The starting design is an antibody Fv modelled against acyl carrier protein, where it sits across a mostly helical surface and an adjoining loop.

Target: MEITAPDVVDAIGSVMDELSHMQPDDAFADLDIDSLTLVEAAVILSNKFGVRVDEFELADAGNAHAAAAMLTNRLAPRNAS

Starting design: VH: QVQLQESGPGLVKPSETLSLTCTVSGFSLSGRSWHWVRQAPGKGLEWLGVIFASGITVYNTPFTSRLTISVDTSKNQFSLKLSSVTAADTAVYYCARSDDMALEHWGQGTLVTVSS VL: EIVLTQSPDFQSVTPKEKVTITCRASQSVVNNLHWYQQKPDQSPKLLIKHTSDLESGIPSRFSGSGSGTDFTLTINSLEAEDAATYYCQQSDNGLSTFGQGTKLEIK

The predicted pose of the binder on its target:
């Protein structure tokens, strides 16, 4: 029941070729990621892990480590509808 | 200069599939998101869905079972198919380009009437 | 799904008046709230994106404000050509919705 930084990197990189080289500690801001790319990544992660995340939350997280922690926190069973 | 132009049949019979194409000129489809929006006569705007550069689509909830958005990069076009139409699907259909989910560029719209 | 509710549905206004249109979201959209103008028989035109960012070519009498769930479009000195229907739009995780629209008419 834990989403890891490698899980986030793999989920995004497997769909978005331009991010296939992303590393867990890369700051999203340093990867030349624009807001539309963050929207797309948020959709990929939400679908992959069955939780809701948006592009603002990803930008605020800043990298895959923080994003993984945020997503893991949202896997709690009482959040399921 | 980006221009979008909707095309397709103006009349569709109930229960059939509505099919529209948006032709984009002056810009490649890659690197942006591409949307369909409709407006029933005298009513408000209704967002239908988007296709992203990666090919990922997001559809408005009422349309998830009936709507398909696709892209043809060789023709610089993206398309809408809406199955099992009824009179409620009569509307002006717009295609639009978004750089960041706000819809900066719109086609002129095409009226599709669903009638026996 | 995030529902956007605009107020008022309709307003009859006198030129040079200050006009305020509101948009309330059923959940926070942070600043992902955009405003459009649509004149009869025309495509919508983007006025403001991300709550307050005025699009190039849009007159400075238009402004936007708000955050979270409550947003406002303001026309500081209404011109006759501003008679139109106005829509707010939100985007969240790639999914988007529009408000029901606010029609402005000139007296």
């Amino acid at each position: 029941m834990e989403i890891t930084a490698p899980d986030v990197v793999d989920a995004i990189g497997s769909v978005m070729d331009e991010l296939s080289h992303m590393q867990p500690d890369d700051a999203f801001a340093d990867l030349d990621i624009d807001s539309l790319t963050l929207v797309e990544a948020a959709v990929i992660l939400s679908n992959k892990f069955g939780v809701r995340v948006d592009e603002f939350e990803l930008a605020d997280a800043g990298n895959a480590h923080a994003a993984a922690a945020m997503l893991t926190n949202r896997l709690a069973p009482r959040n399921a509808s | 200069q980006v221009q979008l132009q909707e095309s397709g049949p103006g009349l569709v019979k109930p229960s059939e599939t509505l099919s529209l194409t948006c032709t984009v000129s002056g810009f490649s489809l890659s690197g942006r998101s591409w949307h369909w929006v409709r407006q029933a006569p005298g009513k408000g705007l209704e967002w239908l869905g988007v296709i992203f550069a990666s090919g990922i689509t997001v559809y408005n909830t009422p349309f998830t079972s009936r709507l398909t958005i696709s892209v043809d990069t060789s023709k610089n076009q993206f398309s809408l198919k809406l199955s099992s139409v009824t009179a409620a699907d009569t509307a002006v259909y717009y295609c639009a380009r978004s750089d960041d989910m706000a819809l900066e560029h719109w086609g002129q719209g095409t009226l599709v009437t669903v009638s026996s | 799904e995030i529902v956007l509710t605009q107020s008022p549905d309709f307003q009859s206004v006198t030129p040079k008046e200050k006009v305020t249109i509101t948009c309330r979201a059923s959940q926070s959209v942070v600043n992902n709230l955009h405003w459009y103008q649509q004149k009869p028989d025309q495509s919508p035109k983007l006025l403001i994106k991300h709550t307050s960012d005025l699009e190039s070519g849009i007159p400075s009498r238009f402004s936007g404000s708000g955050s979270g769930t409550d947003f406002t479009l303001t026309i500081n000195s209404l011109e006759a050509e501003d008679a139109a229907t106005y829509y707010c739009q939100q985007s969240d995780n790639g999914l988007s919705t529009f408000g029901q629209g606010t029609k402005l008419e000139i007296k």

Residues are numbered sequentially along each chain. All structures and outcomes here are computed, and nothing has been measured at the bench.

The heavy chain covers a largely hydrophobic patch. Heavy-chain S33, F52, I56, V58 and M101 lie against target V15, L36, V39, V43 and I44, while heavy-chain S54 hydrogen-bonds to target E40. The light chain meets a more charged stretch. Light-chain V30, N31 and N32 gather around target F56, with N32 also hydrogen-bonding to target E55. Light-chain D92 sits by target R52 and D54, and light-chain N93 reaches target V43 and S46.

## Light-chain N31D

The edit puts a negative charge on a CDR-L1 residue that rests against target F56. Predicted binding is essentially unchanged, so the starting design stays. The aspartate only grazes F56, and heavy-chain S33 loses its contact with target L36, which suggests that neither contact contributes much.

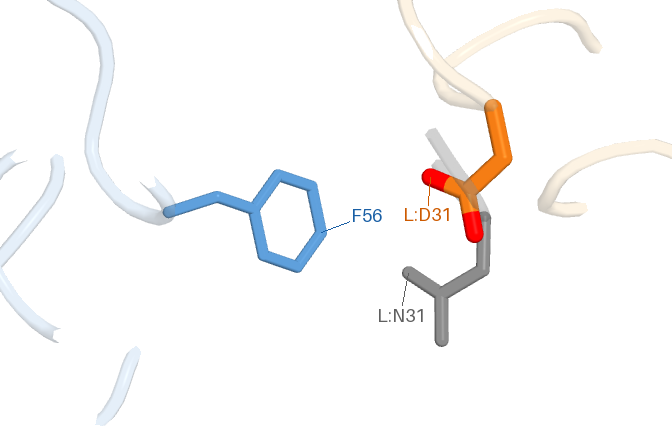
Light-chain N31D beside target F56, with the old side chain in gray, the new one in orange and the target in blue. Throughout, dashed lines are the polar contacts of just the one model drawn; the discussion ignores those that don't recur across predictions.

## Light-chain G94N

Light-chain G94, in CDR-L3, makes only glancing contact with target V39 and V43. With asparagine here, the mutant ranks lower and is set aside. It has no reliable pose, so contacts cannot explain the loss. A polar amide may be a poor neighbour for the valines.

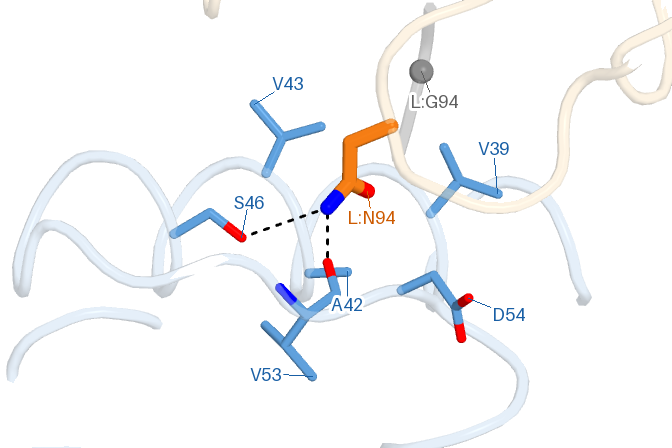
Light-chain G94N with nearby target residues, including V39, V43 and S46.

## Heavy-chain D100A

Alanine removes the carboxylate from heavy-chain D100, a CDR-H3 residue that just brushes target S35 and L36. The edit is expected to reduce affinity and is dropped. The mutant cannot be placed on the target with confidence. Since the aspartate touches so little, its role may be to shape its own loop.

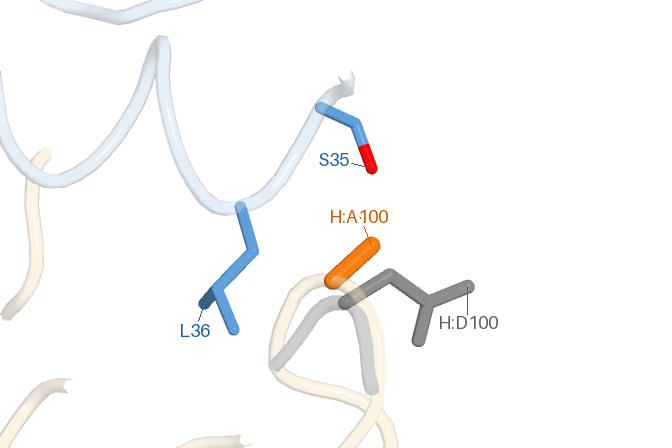
Heavy-chain D100A laid onto the earlier design's pose, near target S35 and L36.

## Heavy-chain S33R

A long, charged arginine replaces the small CDR-H1 serine that lies against target L36. Predicted binding is weaker, and the serine stays. No dependable pose emerges, but arginine is plausibly too bulky and too polar for a spot facing a leucine.

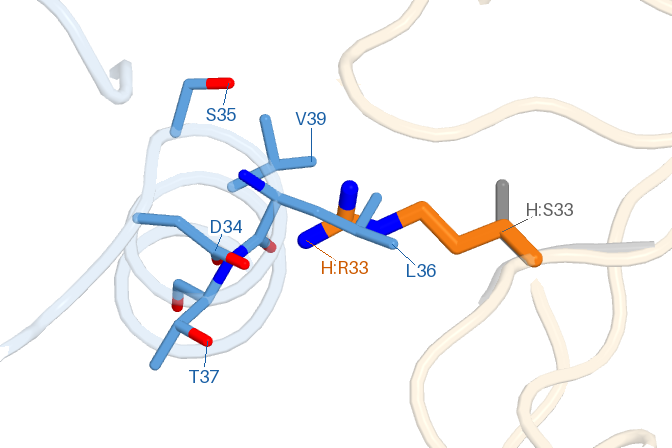
Heavy-chain S33R overlaid on the earlier design's pose, with target D34, S35, L36, T37 and V39.

## Light-chain D92L

Light-chain D92, in CDR-L3, forms a salt bridge with target R52 but also lies close to the like charge of target D54. Changing it to leucine is expected to enhance affinity, and this mutant becomes the best design so far.

The leucine lies against target D54 and F56. Next door, light-chain N93 gives up its packing with target V43 and its hydrogen bond to S46, and gains a backbone hydrogen bond to target E55. Relief of the charge repulsion, together with nonpolar contact on the aromatic ring, probably outweighs the lost salt bridge.

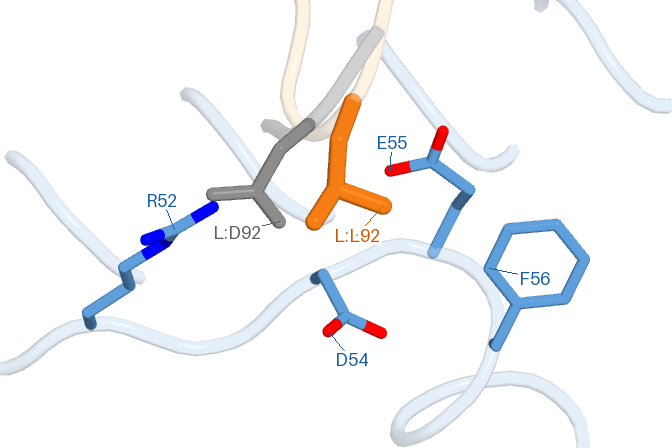
Light-chain D92L with target R52, D54, E55 and F56.

## Heavy-chain D100I

With light-chain D92L in place, heavy-chain D100 only skims target S35, and this edit makes it a branched, hydrophobic isoleucine. The mutant ranks far lower than the best design so far and is discarded. Its pose is uncertain. Both a small and a larger nonpolar replacement fare badly, which points to a need for the aspartate itself, perhaps to support CDR-H3, though its target contacts do not show why.

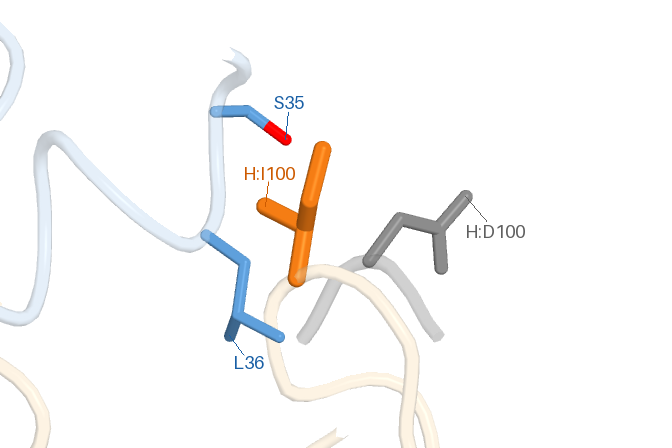
Heavy-chain D100I placed on the earlier design's pose, beside target S35 and L36.

## Light-chain N93G

In the best design so far, light-chain N93 hydrogen-bonds to the backbone of target V53 and uses its own backbone to bond with target E55. Glycine removes the side chain altogether. Predicted binding is stronger, and the edit is carried forward with D92L.

The glycine keeps the backbone bond to E55 and adds one to target R52. Across the interface, heavy-chain I56 picks up target V43, while heavy-chain S33 leaves target L36 and heavy-chain S54 loses its backbone bond to target E40. A smaller residue likely lets the CDR-L3 main chain settle against the target.

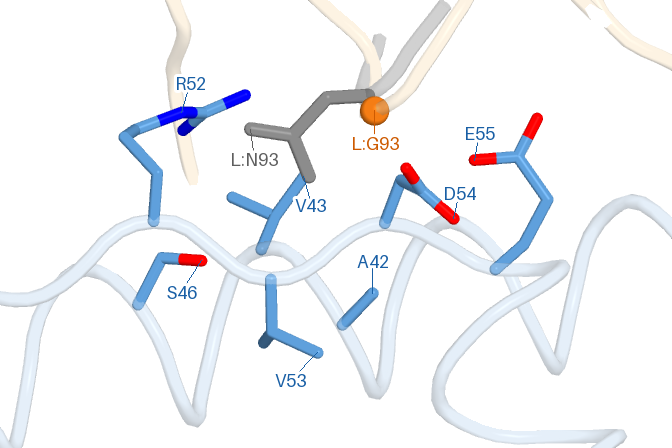
Light-chain N93G among target residues including R52, V53, D54 and E55.

## Light-chain N31G

Light-chain N31 now has only marginal contact with target F56. Cutting it back to glycine leaves the ranking about where it was, and the edit is not kept. The glycine is just as peripheral to F56. Taken with the aspartate mutant, this suggests that the side chain here matters little.

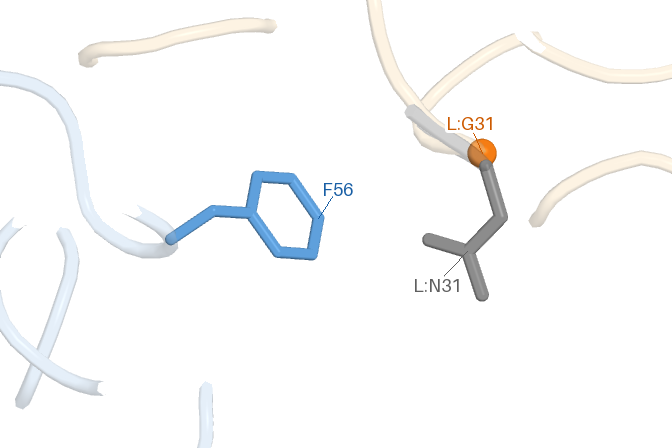
Light-chain N31G next to target F56.

## Light-chain G93A

This edit adds a methyl group to light-chain G93, whose backbone bonds to target R52 and E55. No real change in affinity is expected, so glycine remains. Alanine keeps the E55 bond and trades the R52 bond for packing against target R52 and D54. Heavy-chain S33 regains target L36, and heavy-chain S54 recovers its backbone bond to target E40. The advantage over asparagine therefore seems to come from small size more than from flexibility peculiar to glycine.

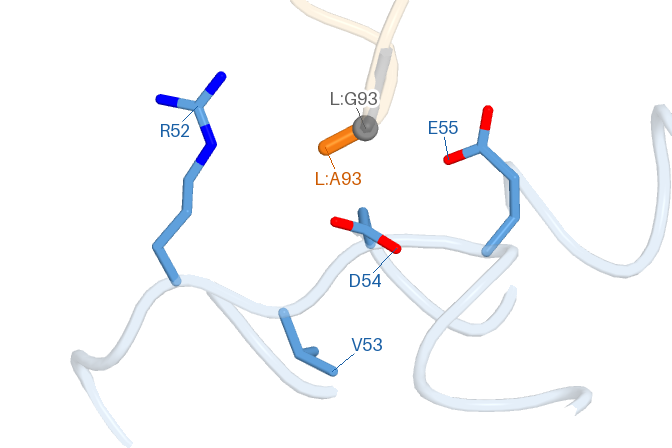
Light-chain G93A alongside target R52, V53, D54 and E55.

## Heavy-chain M101F

Heavy-chain M101, in CDR-H3, nestles against target L36 and V39, and phenylalanine puts a rigid ring in its place. The mutant ranks lower, so methionine is retained. The ring touches the same residues, heavy-chain T57 gains a backbone hydrogen bond to target N47, and light-chain L95 meets target R52. These contacts do not account for the decline. Possibly the flexible methionine follows the helix surface more comfortably.

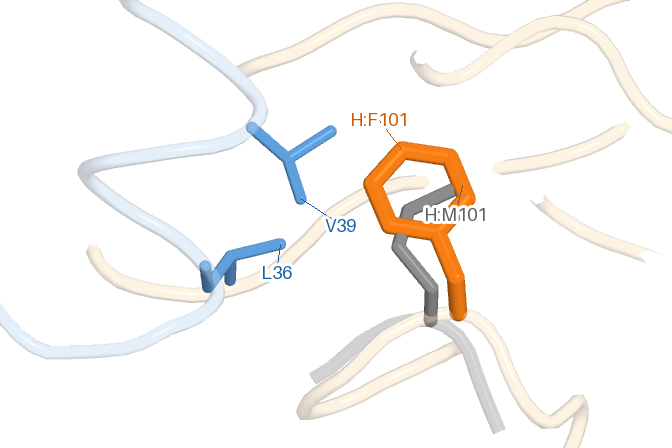
Heavy-chain M101F with target L36 and V39.

## Heavy-chain R32K

Lysine preserves the positive charge of heavy-chain R32, a CDR-H1 residue that scarcely reaches target L36. Predicted binding holds steady, and the edit is left behind. The lysine makes equally little contact, consistent with a conservative swap at the rim of the interface.

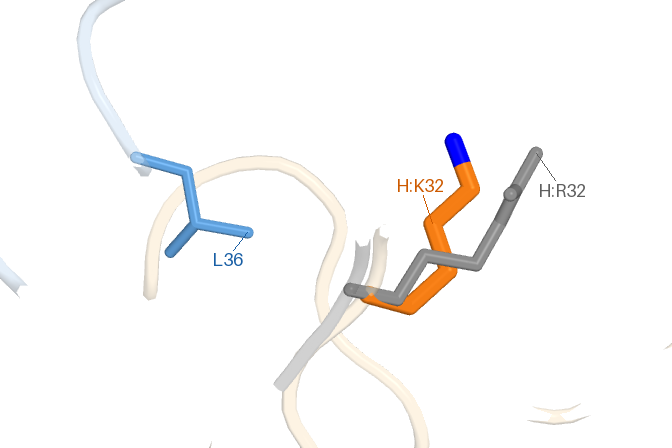
Heavy-chain R32K near target L36.

## Heavy-chain T57V

Heavy-chain T57, in CDR-H2, lies at the fringe of target V43 and N47. Valine keeps its shape but exchanges the hydroxyl for a methyl. The mutant ranks about level with the best design so far and is not adopted. Valine stays on the same fringe, so the hydroxyl appears to be dispensable.

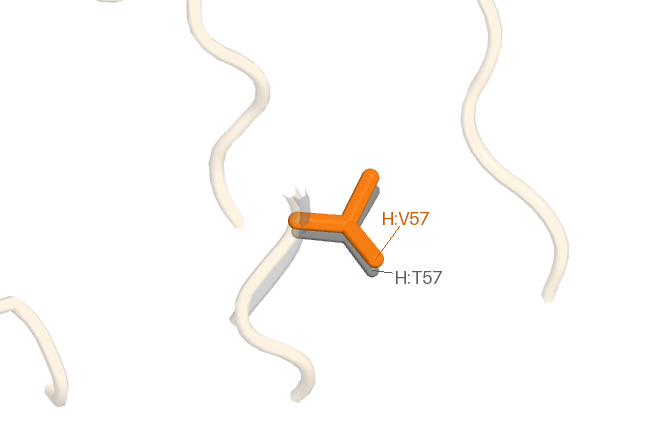
Heavy-chain T57V, with no target residue close enough to be drawn.

## Heavy-chain F52R

The ring of heavy-chain F52, in CDR-H2, presses against target L36 and E40. With arginine in its place, predicted binding is much weaker, and the edit is rejected. There is no trustworthy pose to inspect. Although arginine could in principle pair with E40, the likely cost is losing an aromatic surface and bringing a charge into a mostly hydrophobic patch.

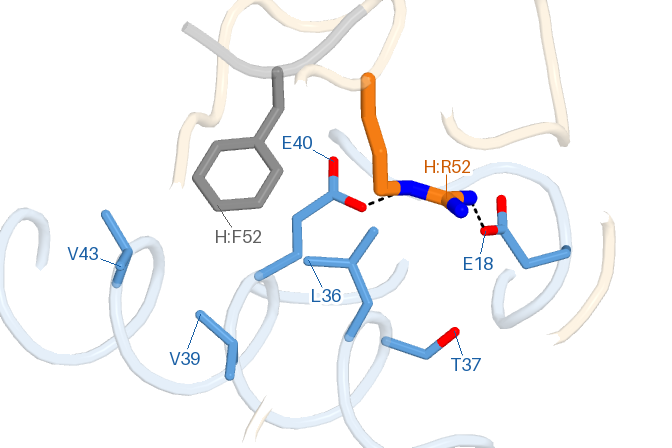
Heavy-chain F52R with surrounding target residues, including L36, V39, E40 and V43.

## Light-chain G94M

Light-chain G94 is now in faint contact with target V39, V43 and E55, and the edit gives it a long, nonpolar side chain. Expected affinity is much the same, so glycine stays. The methionine rests on V39, and light-chain L95 comes against target R52. Since methionine is tolerated, size alone is unlikely to explain the asparagine result, and polarity or shape is the better guess.

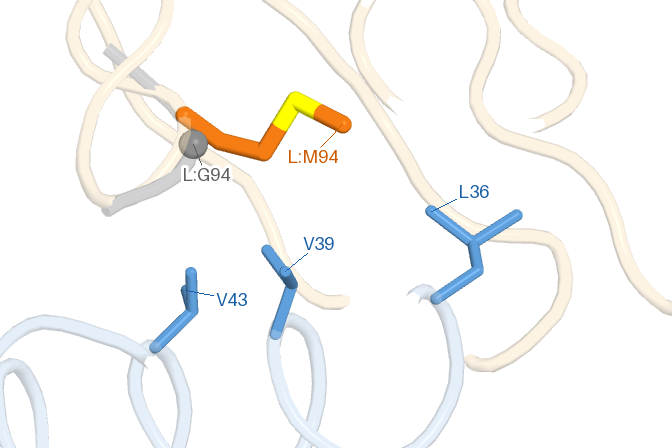
Light-chain G94M with target L36, V39 and V43.

## Light-chain N32R

Light-chain N32, in CDR-L1, hydrogen-bonds to target E55 and leans on target F56. Replacing it with arginine is expected to enhance affinity, and the edit is kept. The arginine lies along both residues and forms a salt bridge with E55, while heavy-chain T57 gains a backbone hydrogen bond to target N47. The benefit probably comes from matching the glutamate's charge while preserving contact with the ring beside it.

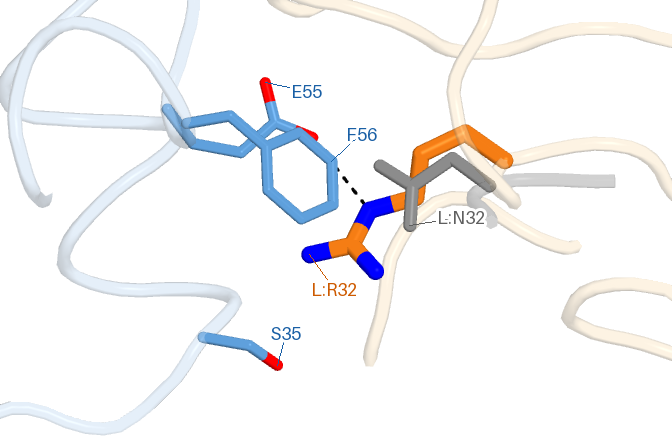
Light-chain N32R with target S35, E55 and F56.

## The final design and what the target favors

The best design overall carries light-chain N32R + D92L + N93G and an unchanged heavy chain. It ranks far higher than the start, and its interface is predicted with confidence.

Final design: VH: QVQLQESGPGLVKPSETLSLTCTVSGFSLSGRSWHWVRQAPGKGLEWLGVIFASGITVYNTPFTSRLTISVDTSKNQFSLKLSSVTAADTAVYYCARSDDMALEHWGQGTLVTVSS VL: EIVLTQSPDFQSVTPKEKVTITCRASQSVVNRLHWYQQKPDQSPKLLIKHTSDLESGIPSRFSGSGSGTDFTLTINSLEAEDAATYYCQQSLGGLSTFGQGTKLEIK

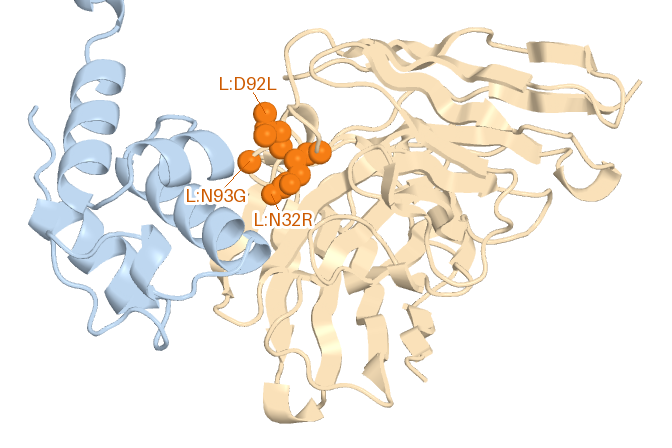
The whole final complex, with the target in pale blue, the binder in pale orange and the side chains that differ from the start as orange spheres.

Over target L36, V39, V43 and I44, the predictions favor keeping the heavy chain's hydrophobic surface, with an aromatic ring at F52 and a flexible methionine at M101. Heavy-chain I56 and V58 complete that surface and heavy-chain S54 bonds to target E40, although no mutant tests those positions.

Along target R52 to F56, they favor a long, positive side chain at light-chain 32 to meet target E55, a nonpolar one at light-chain 92 to cover target F56, and glycine or alanine at light-chain 93, where the backbone does the hydrogen bonding. Light-chain 31 and heavy-chain 32 and 57 accept the replacements tried without gain, as does light-chain 94 with methionine.

The predictions argue against an acid at light-chain 92 beside target D54, asparagine at light-chain 94, arginine at heavy-chain 33 or 52, and phenylalanine at heavy-chain 101. They also favor leaving heavy-chain D100 alone, however little of the target it touches.